# A nanobody against a family IIIA HAD phosphatase

The target, a family IIIA HAD phosphatase from Pseudomonadota: MMSALLRFVGIRPTVAPTFARESLPATQRATRWALQRAPRGPVLMLDIDGVLHPGQSGTLIYLPLLETWLRTHPDVDVVISSNWRETHTLDELRNFFSIELRERVIGCTPVLPDCTRLDEILCVVREYGVTQWAALDDRVQEFPDTRRLVATEYLDGLTGESLLQLTRVMWAAP

The starting nanobody (VHH): QVQLQESGGGLVQAGGSLRLSCAASGSVTSKDAMGWYRQAPGKQREFVAISLGDVTLYAGSVKGRFTISRDNAKNTVYLQMNSLEPEDTAVYYCNVITRTGQYWGQGTQVTVSA

In silico complex, binder last:
């Protein structure tokens, strides 16, 4: 319980990449954000609440289903787009995953005040030149462009249909 | 609450086939995940196959040799294992994921002799 109080988010991008100079002051770009490594392949932008469990239950009951999809798509790296990145370090987020999958969780999207979830995702896409990606997320209102969104229902979370759509969207032609 | 009963394990020569069954009792629907994991001696439990609605997924090591199928009227999942290799020797566990929990069977031994 007490561990759920305000925690410093220990996700440690060391330096904001140059992508931020068009939307942020240079000093913020220099100190703010980066992935732990560049993506090696397609990127899954992963929400947690309303995706890996119903609502905000915190159970992660559907994480094994996502892990099964990841095991059958070994080239996909994961970037956490969830609000959980504001209350958990990257190491804490990685530790929820099975050991062999942890290295494929390569970072989090930047936290950008007054921007949509899609804006935060697009910073990753632009900075790292990501050509194939999909977002798995229940917050449709946060995606002014939904072409790369696999939307879940908040109270349901991940379903078999979600996984079918994830495959279709991830490898859809630009 | 879900109870799972596996059957169909046994001893088979390399190149042979076996079919595993897992019957679920309790609240399981076609929207719930049913699948198979295995654990070889001295190794961690590993994913084999899963069926969830229209989705089937396989571990790379078994793809093309194993087939998962499901009879929703009997609440039963099957694993057809063909072209068995000694490396397939393991205890095979039925697994079910519902909205309320994850459930495991007691396991059935599969032994593939050279």
């Amino acid at each position: 319980m007490m561990s759920a109080l305000l925690r410093f988010v220990g996700i440690r991008p060391t330096v904001a990449p140059t992508f931020a100079r068009e939307s942020l002051p240079a000093t913020q770009r220099a100190t703010r954000w980066a992935l732990q490594r560049a993506p090696r392949g397609p990127v899954l932008m992963l929400d947690i609440d309303g995706v890996l469990h119903p609502g905000q239950s915190g159970t992660l009951i559907y994480l094994p289903l996502l892990e099964t999809w990841l095991r059958t798509h070994p080239d996909v790296d994961v970037v956490i787009s969830s609000n959980w990145r504001e209350t958990h370090t990257l190491d804490e987020l990685r530790n929820f995953f099975s050991i062999e999958l942890r290295e494929r969780v390569i970072g989090c999207t930047p936290v950008l005040p007054d921007c949509t979830r899609l804006d935060e995702i697009l910073c990753v896409v632009r900075e790292y030149g990501v050509t194939q990606w999909a977002a798995l997320d229940d917050r449709v209102q946060e995606f002014p462009d939904t072409r790369r969104l696999v939307a879940t229902e908040y109270l349901d979370g991940l379903t078999g249909e979600s996984l079918l759509q994830l495959t279709r969207v991830m490898w859809a032609a630009p | 609450q879900v109870q799972l009963q596996e059957s169909g394990g046994g001893l088979v020569q390399a190149g042979g086939s076996l079919r595993l069954s897992c019957a679920a009792s309790g609240s399981v629907t076609s929207k719930d995940a049913m699948g198979w994991y295995r654990q070889a001696p001295g190794k961690q439990r590993e994913f084999v196959a899963i069926s969830l609605g229209d989705v089937t997924l396989y571990a790379g090591s078994v793809k093309g040799r194993f087939t998962i199928s499901r009879d929703n009227a009997k609440n039963t999942v099957y694993l057809q294992m063909n072209s068995l290799e000694p490396e397939d020797t393991a205890v095979y566990y039925c697994n079910v994921i519902t909205r309320t929990g994850q459930y495991w069977g007691q396991g059935t031994q599969v032994t593939v002799s050279a």

The site combined the target's helical residues Y62, P64, L65, T68, W69, T72, G160, L163 and L164 with its loop residues P54, I61, L155, D156, L158 and T159. Numbering is sequential along each chain and follows no antibody scheme.

In the binder's CDR2, L52 rested on target L65, T159 and G160, V55 on G160 and L164, and L57 on T68, W69 and T72. Framework F47 also met target T68, while CDR3 I97 lay against target I61, Y62, P64 and L65. All structures and outcomes here were computed from predicted interfaces, not measured.

## CDR3 near target I61

The predicted verdict on T98W in the binder was much worsened binding. T98 had only grazed target I61 and Y62, and with tryptophan the nanobody could not be placed reliably. The indole may have been too bulky for this loop conformation, though no specific clash was established.

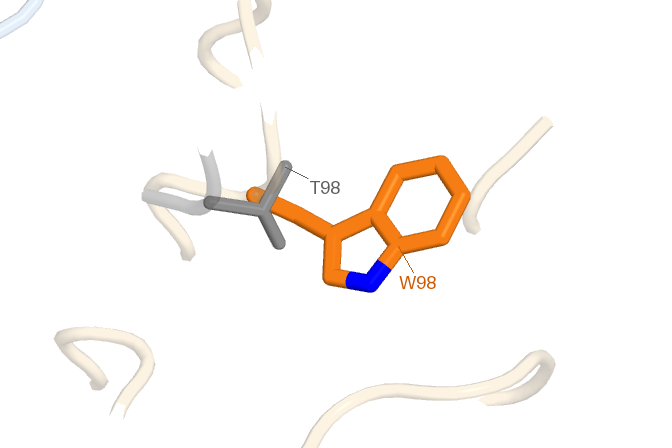
Close-up of T98W, with the old side chain gray and the new one orange; target residues, otherwise blue, are too distant to be drawn. Here and below, any dashes link polar atoms that lie close in one sampled model; only those that persist from model to model count as bonds in the text.

Against the working design, still the starting sequence, Q102E was predicted to bind more weakly. Both side chains brushed target I61 and P64, while binder L57 lost its contact with target T72. A negative charge may be costly beside these nonpolar residues, but the local contacts showed no difference.

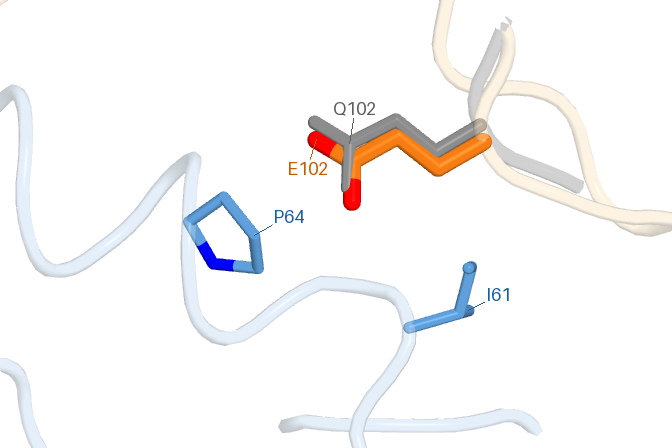
Q102E beside target I61 and P64.

R99W+Q102W was highly unfavorable for modelled binding. Binder R99 had skimmed target I61, Y62, L155 and D156, and Q102 had skimmed I61 and P64. The variant gave no trustworthy complex. Added bulk or the loss of a positive charge near D156 could have been responsible, and neither mutation was tested alone.

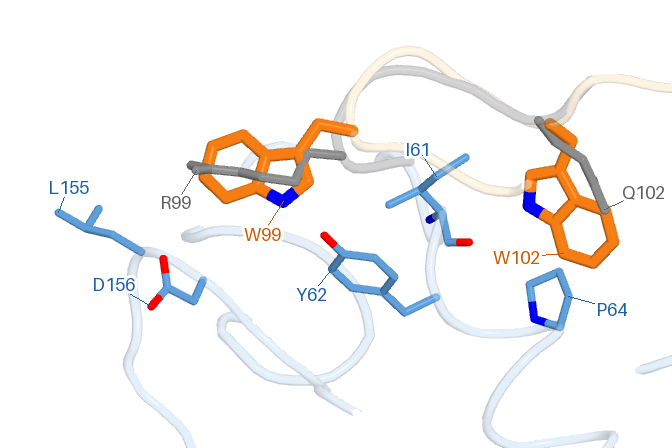
R99W+Q102W laid onto the earlier design's pose, with target I61, Y62, P64, L155 and D156.

## The acidic edges of CDR1 and CDR2

With D32S, predicted binding held about steady. Neither residue at this CDR1 position made a lasting target contact, which probably explains the tolerance. Binder L52 slipped off target L65, and binder L57 off target T72, without evident cost, so the latter loss alone is unlikely to explain Q102E. The mutation was not kept.

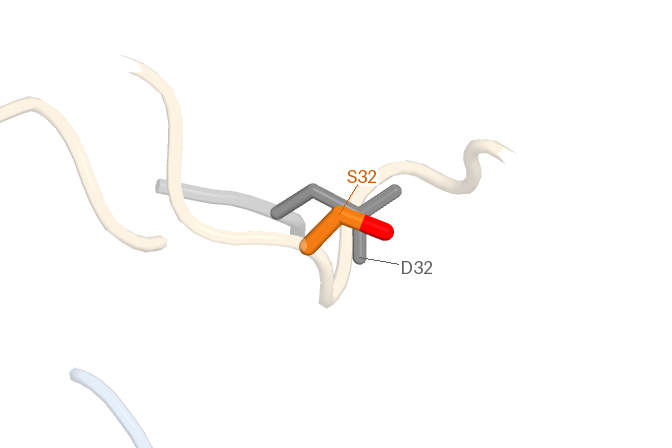
D32S, with no target residue near enough to be drawn.

D54Y came out roughly equivalent to the working design in computed binding. This CDR2 aspartate had just reached target L164, and tyrosine found no consistent partner. The ring apparently added no useful interface, and D54 stayed.

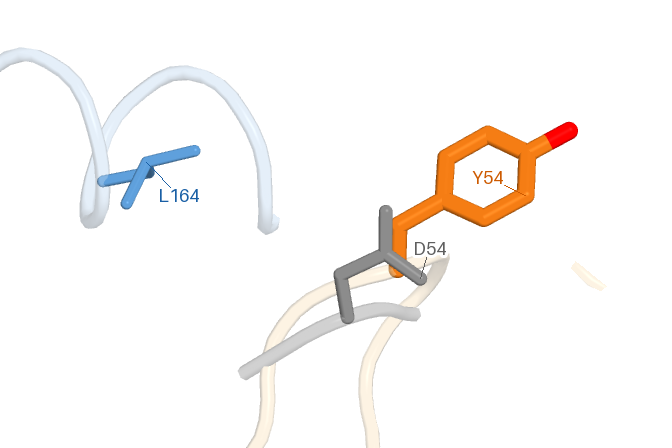
D54Y near target L164.

## The hydrophobic face along the helices

V55T was predicted to be very unfavorable for binding. Binder V55 had nestled against target G160 and L164, whereas the variant had no dependable placement. Threonine is nearly the same shape but replaces a methyl with a hydroxyl, suggesting that this patch penalized a buried polar group.

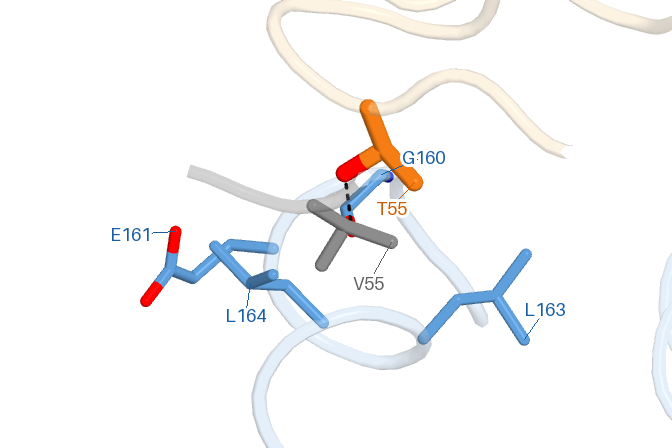
V55T with target G160, E161, L163 and L164.

For L57Y, the computed verdict was worsened binding. Tyrosine retained the leucine's contacts with target T68, W69 and T72 and also reached L163. The contacts therefore did not explain the loss, although the rigid ring or its hydroxyl may have fitted poorly. Touching more of the target was not enough.

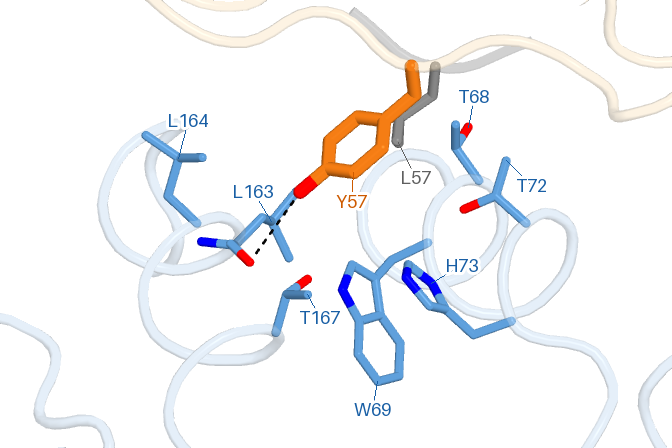
L57Y among target T68, W69, T72, H73, L163, L164 and T167.

Relative to the working design, I97W gave far weaker predicted binding. Binder I97 had fitted against target I61, Y62, P64 and L65, and tryptophan left the docking uncertain. A spot already so closely surrounded probably had no room for an indole.

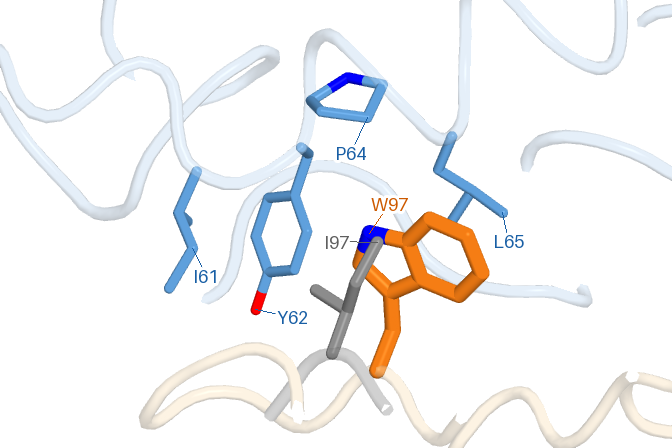
I97W with target I61, Y62, P64 and L65.

## The rims of CDR2 and CDR3

D54E+T98M was favorable for predicted binding and became the working design. Binder E54 lacked the aspartate's faint contact with target L164, and M98 grazed only target I61, where threonine had also reached Y62. These contacts did not account for the gain, and neither mutation can be credited separately.

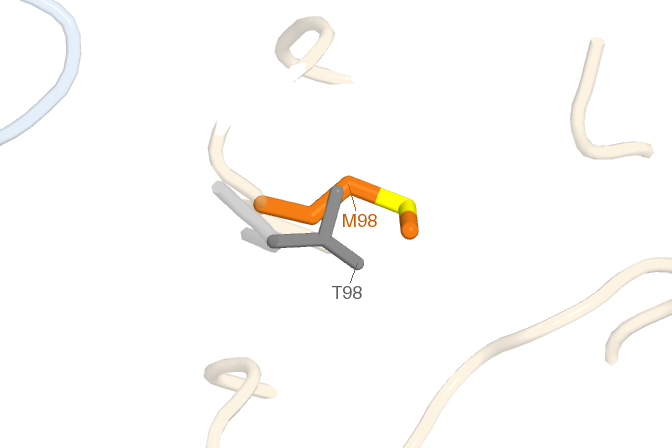
T98M from the D54E+T98M variant, with no target residue close enough to be drawn.

Modelled binding worsened sharply with G101A+Q102E. Binder position 101 remained in light contact with target I61, and 102 with I61 and P64, while binder L52 gained contact with target T159. Nothing there explained the drop. Q102E had already hurt alone, and alanine may also have restricted a turn that relied on glycine's flexibility.

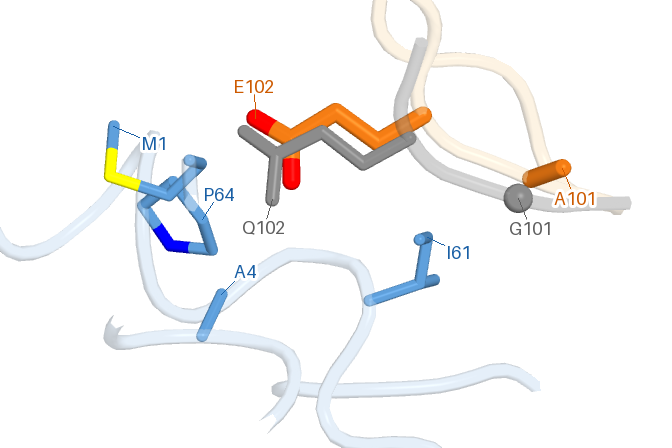
G101A+Q102E with target M1, A4, I61 and P64.

## CDR2 around target L65 and G160

V55G+L57I was computed to bind far more weakly than the working design. Binder V55 had covered target G160 and L164, and L57 had covered T68 and W69. The variant found no convincing orientation. Glycine removes a side chain and isoleucine moves a branch toward the backbone, so either could have spoiled the fit.

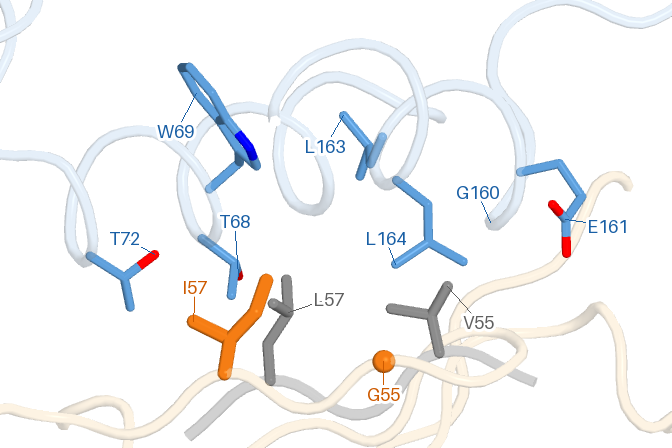
V55G+L57I with target T68, W69, T72, G160, E161, L163 and L164.

L52F was strongly favorable for predicted binding and joined E54 and M98 in the working design. Leucine had contacted target L65 and G160, and phenylalanine held both while adding T159 and L163. Binder A33 now met target L65, and binder V55 exchanged target G160 for L163. The broad, nonpolar ring appeared to bridge the two sides of the site more completely than leucine.

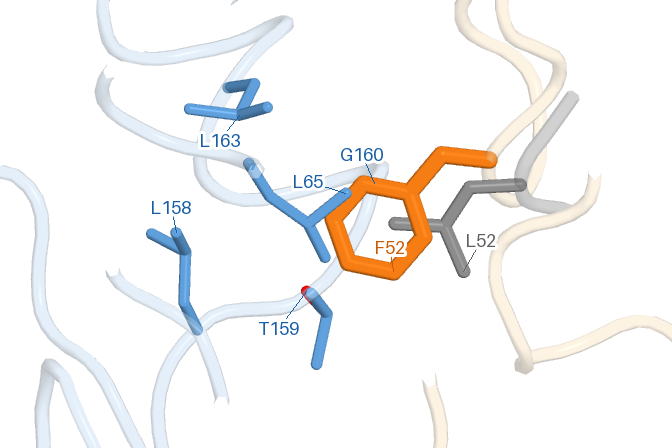
L52F with target L65, L158, T159, G160 and L163.

The modelled verdict on F52Y+Y58P was greatly worsened binding. Binder F52 had lain against target L65, T159, G160 and L163, while Y58 had only brushed T72. No reliable complex emerged for the variant. The added hydroxyl may have been buried without a partner, or proline may have distorted the backbone next to binder L57.

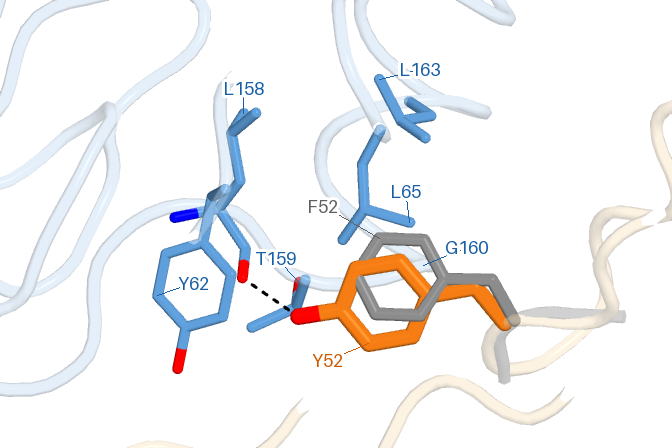
F52Y from the F52Y+Y58P variant, with target Y62, L65, L158, T159, G160 and L163.

Compared with the working design, F52L+G53L was predicted to bind much more weakly. It removed the ring spanning target L65 and L163, and its placement was uncertain. Binder G53 had made no persistent contact, but earlier designs had docked with L52, so a bulky residue at 53 plausibly added strain within the loop.

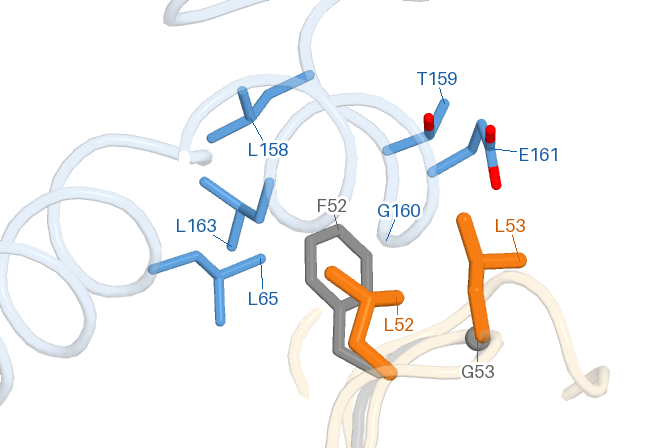
F52L+G53L laid onto the earlier design's pose, with target L65, L158, T159, G160, E161 and L163.

## CDR3 and CDR2, from target I61 to the D156 loop

I97M was very unfavorable for computed binding. Methionine kept target P64 and L65 but lost I61. New contacts from binder I50 to target L65 and from binder V55 to target G160 did not compensate. Together with I97W, this suggested that isoleucine's compact, branched shape mattered beyond its hydrophobicity.

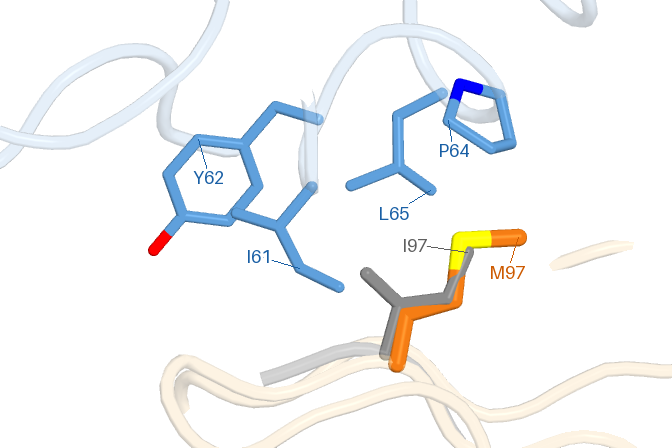
I97M with target I61, Y62, P64 and L65.

With F52L+R99K, predicted binding worsened. Binder R99 by now lay against target P54, hydrogen-bonded to the L155 backbone and formed a salt bridge with D156, and lysine preserved all of this. Binder L52, however, kept only target G160 from the ring's contacts, and binder V55 shifted from target L163 back to G160. Losing phenylalanine was the likelier cause, though R99K was never tested alone.

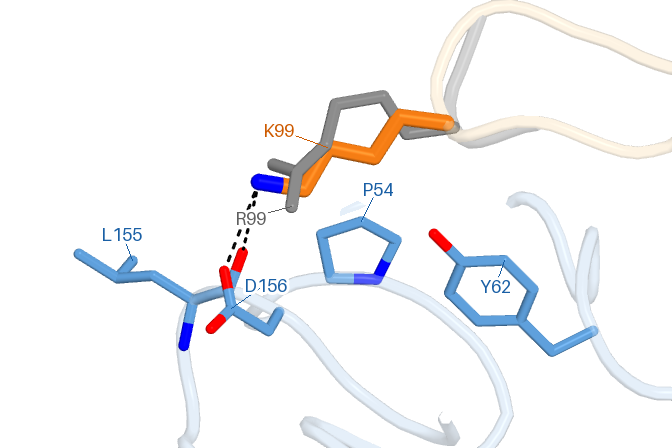
R99K from the F52L+R99K variant, with target P54, Y62, L155 and D156.

## The interface as a whole

The best design carried L52F+D54E+T98M. Its interface was modelled with confidence, and it was predicted to bind far better than the starting nanobody.

Its sequence: QVQLQESGGGLVQAGGSLRLSCAASGSVTSKDAMGWYRQAPGKQREFVAISFGEVTLYAGSVKGRFTISRDNAKNTVYLQMNSLEPEDTAVYYCNVIMRTGQYWGQGTQVTVSA

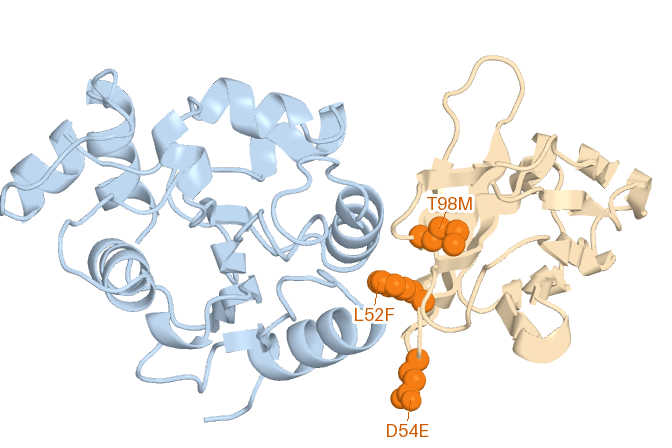
The whole final complex, with the target pale blue, the binder pale orange and the side chains changed by L52F+D54E+T98M as orange spheres.

The predictions favored a closely fitted nonpolar surface over the target's helices. On the binder, that meant phenylalanine at 52 between target L65 and L163, valine at 55 against L163 and L164, leucine at 57 along T68, W69 and T72, and isoleucine at 97 over I61, P64 and L65. Binder A33 and F47 supported this patch, while a positive side chain at 99 paired with target D156 and the L155 backbone. There was more latitude at binder positions 32 and 54, and methionine was accepted at 98 alongside E54.

The predictions disfavored a polar group at binder position 55, tyrosine at 57, longer or bulkier replacements at 97, tryptophan at the CDR3 positions tried, and glutamate at 102. Paired mutations also argued, less directly, against tyrosine at 52, proline at 58 and replacing the glycines at 53 and 101. Overall, they favored nonpolar side chains of just the matching shape in the center, with a positive charge at the edge.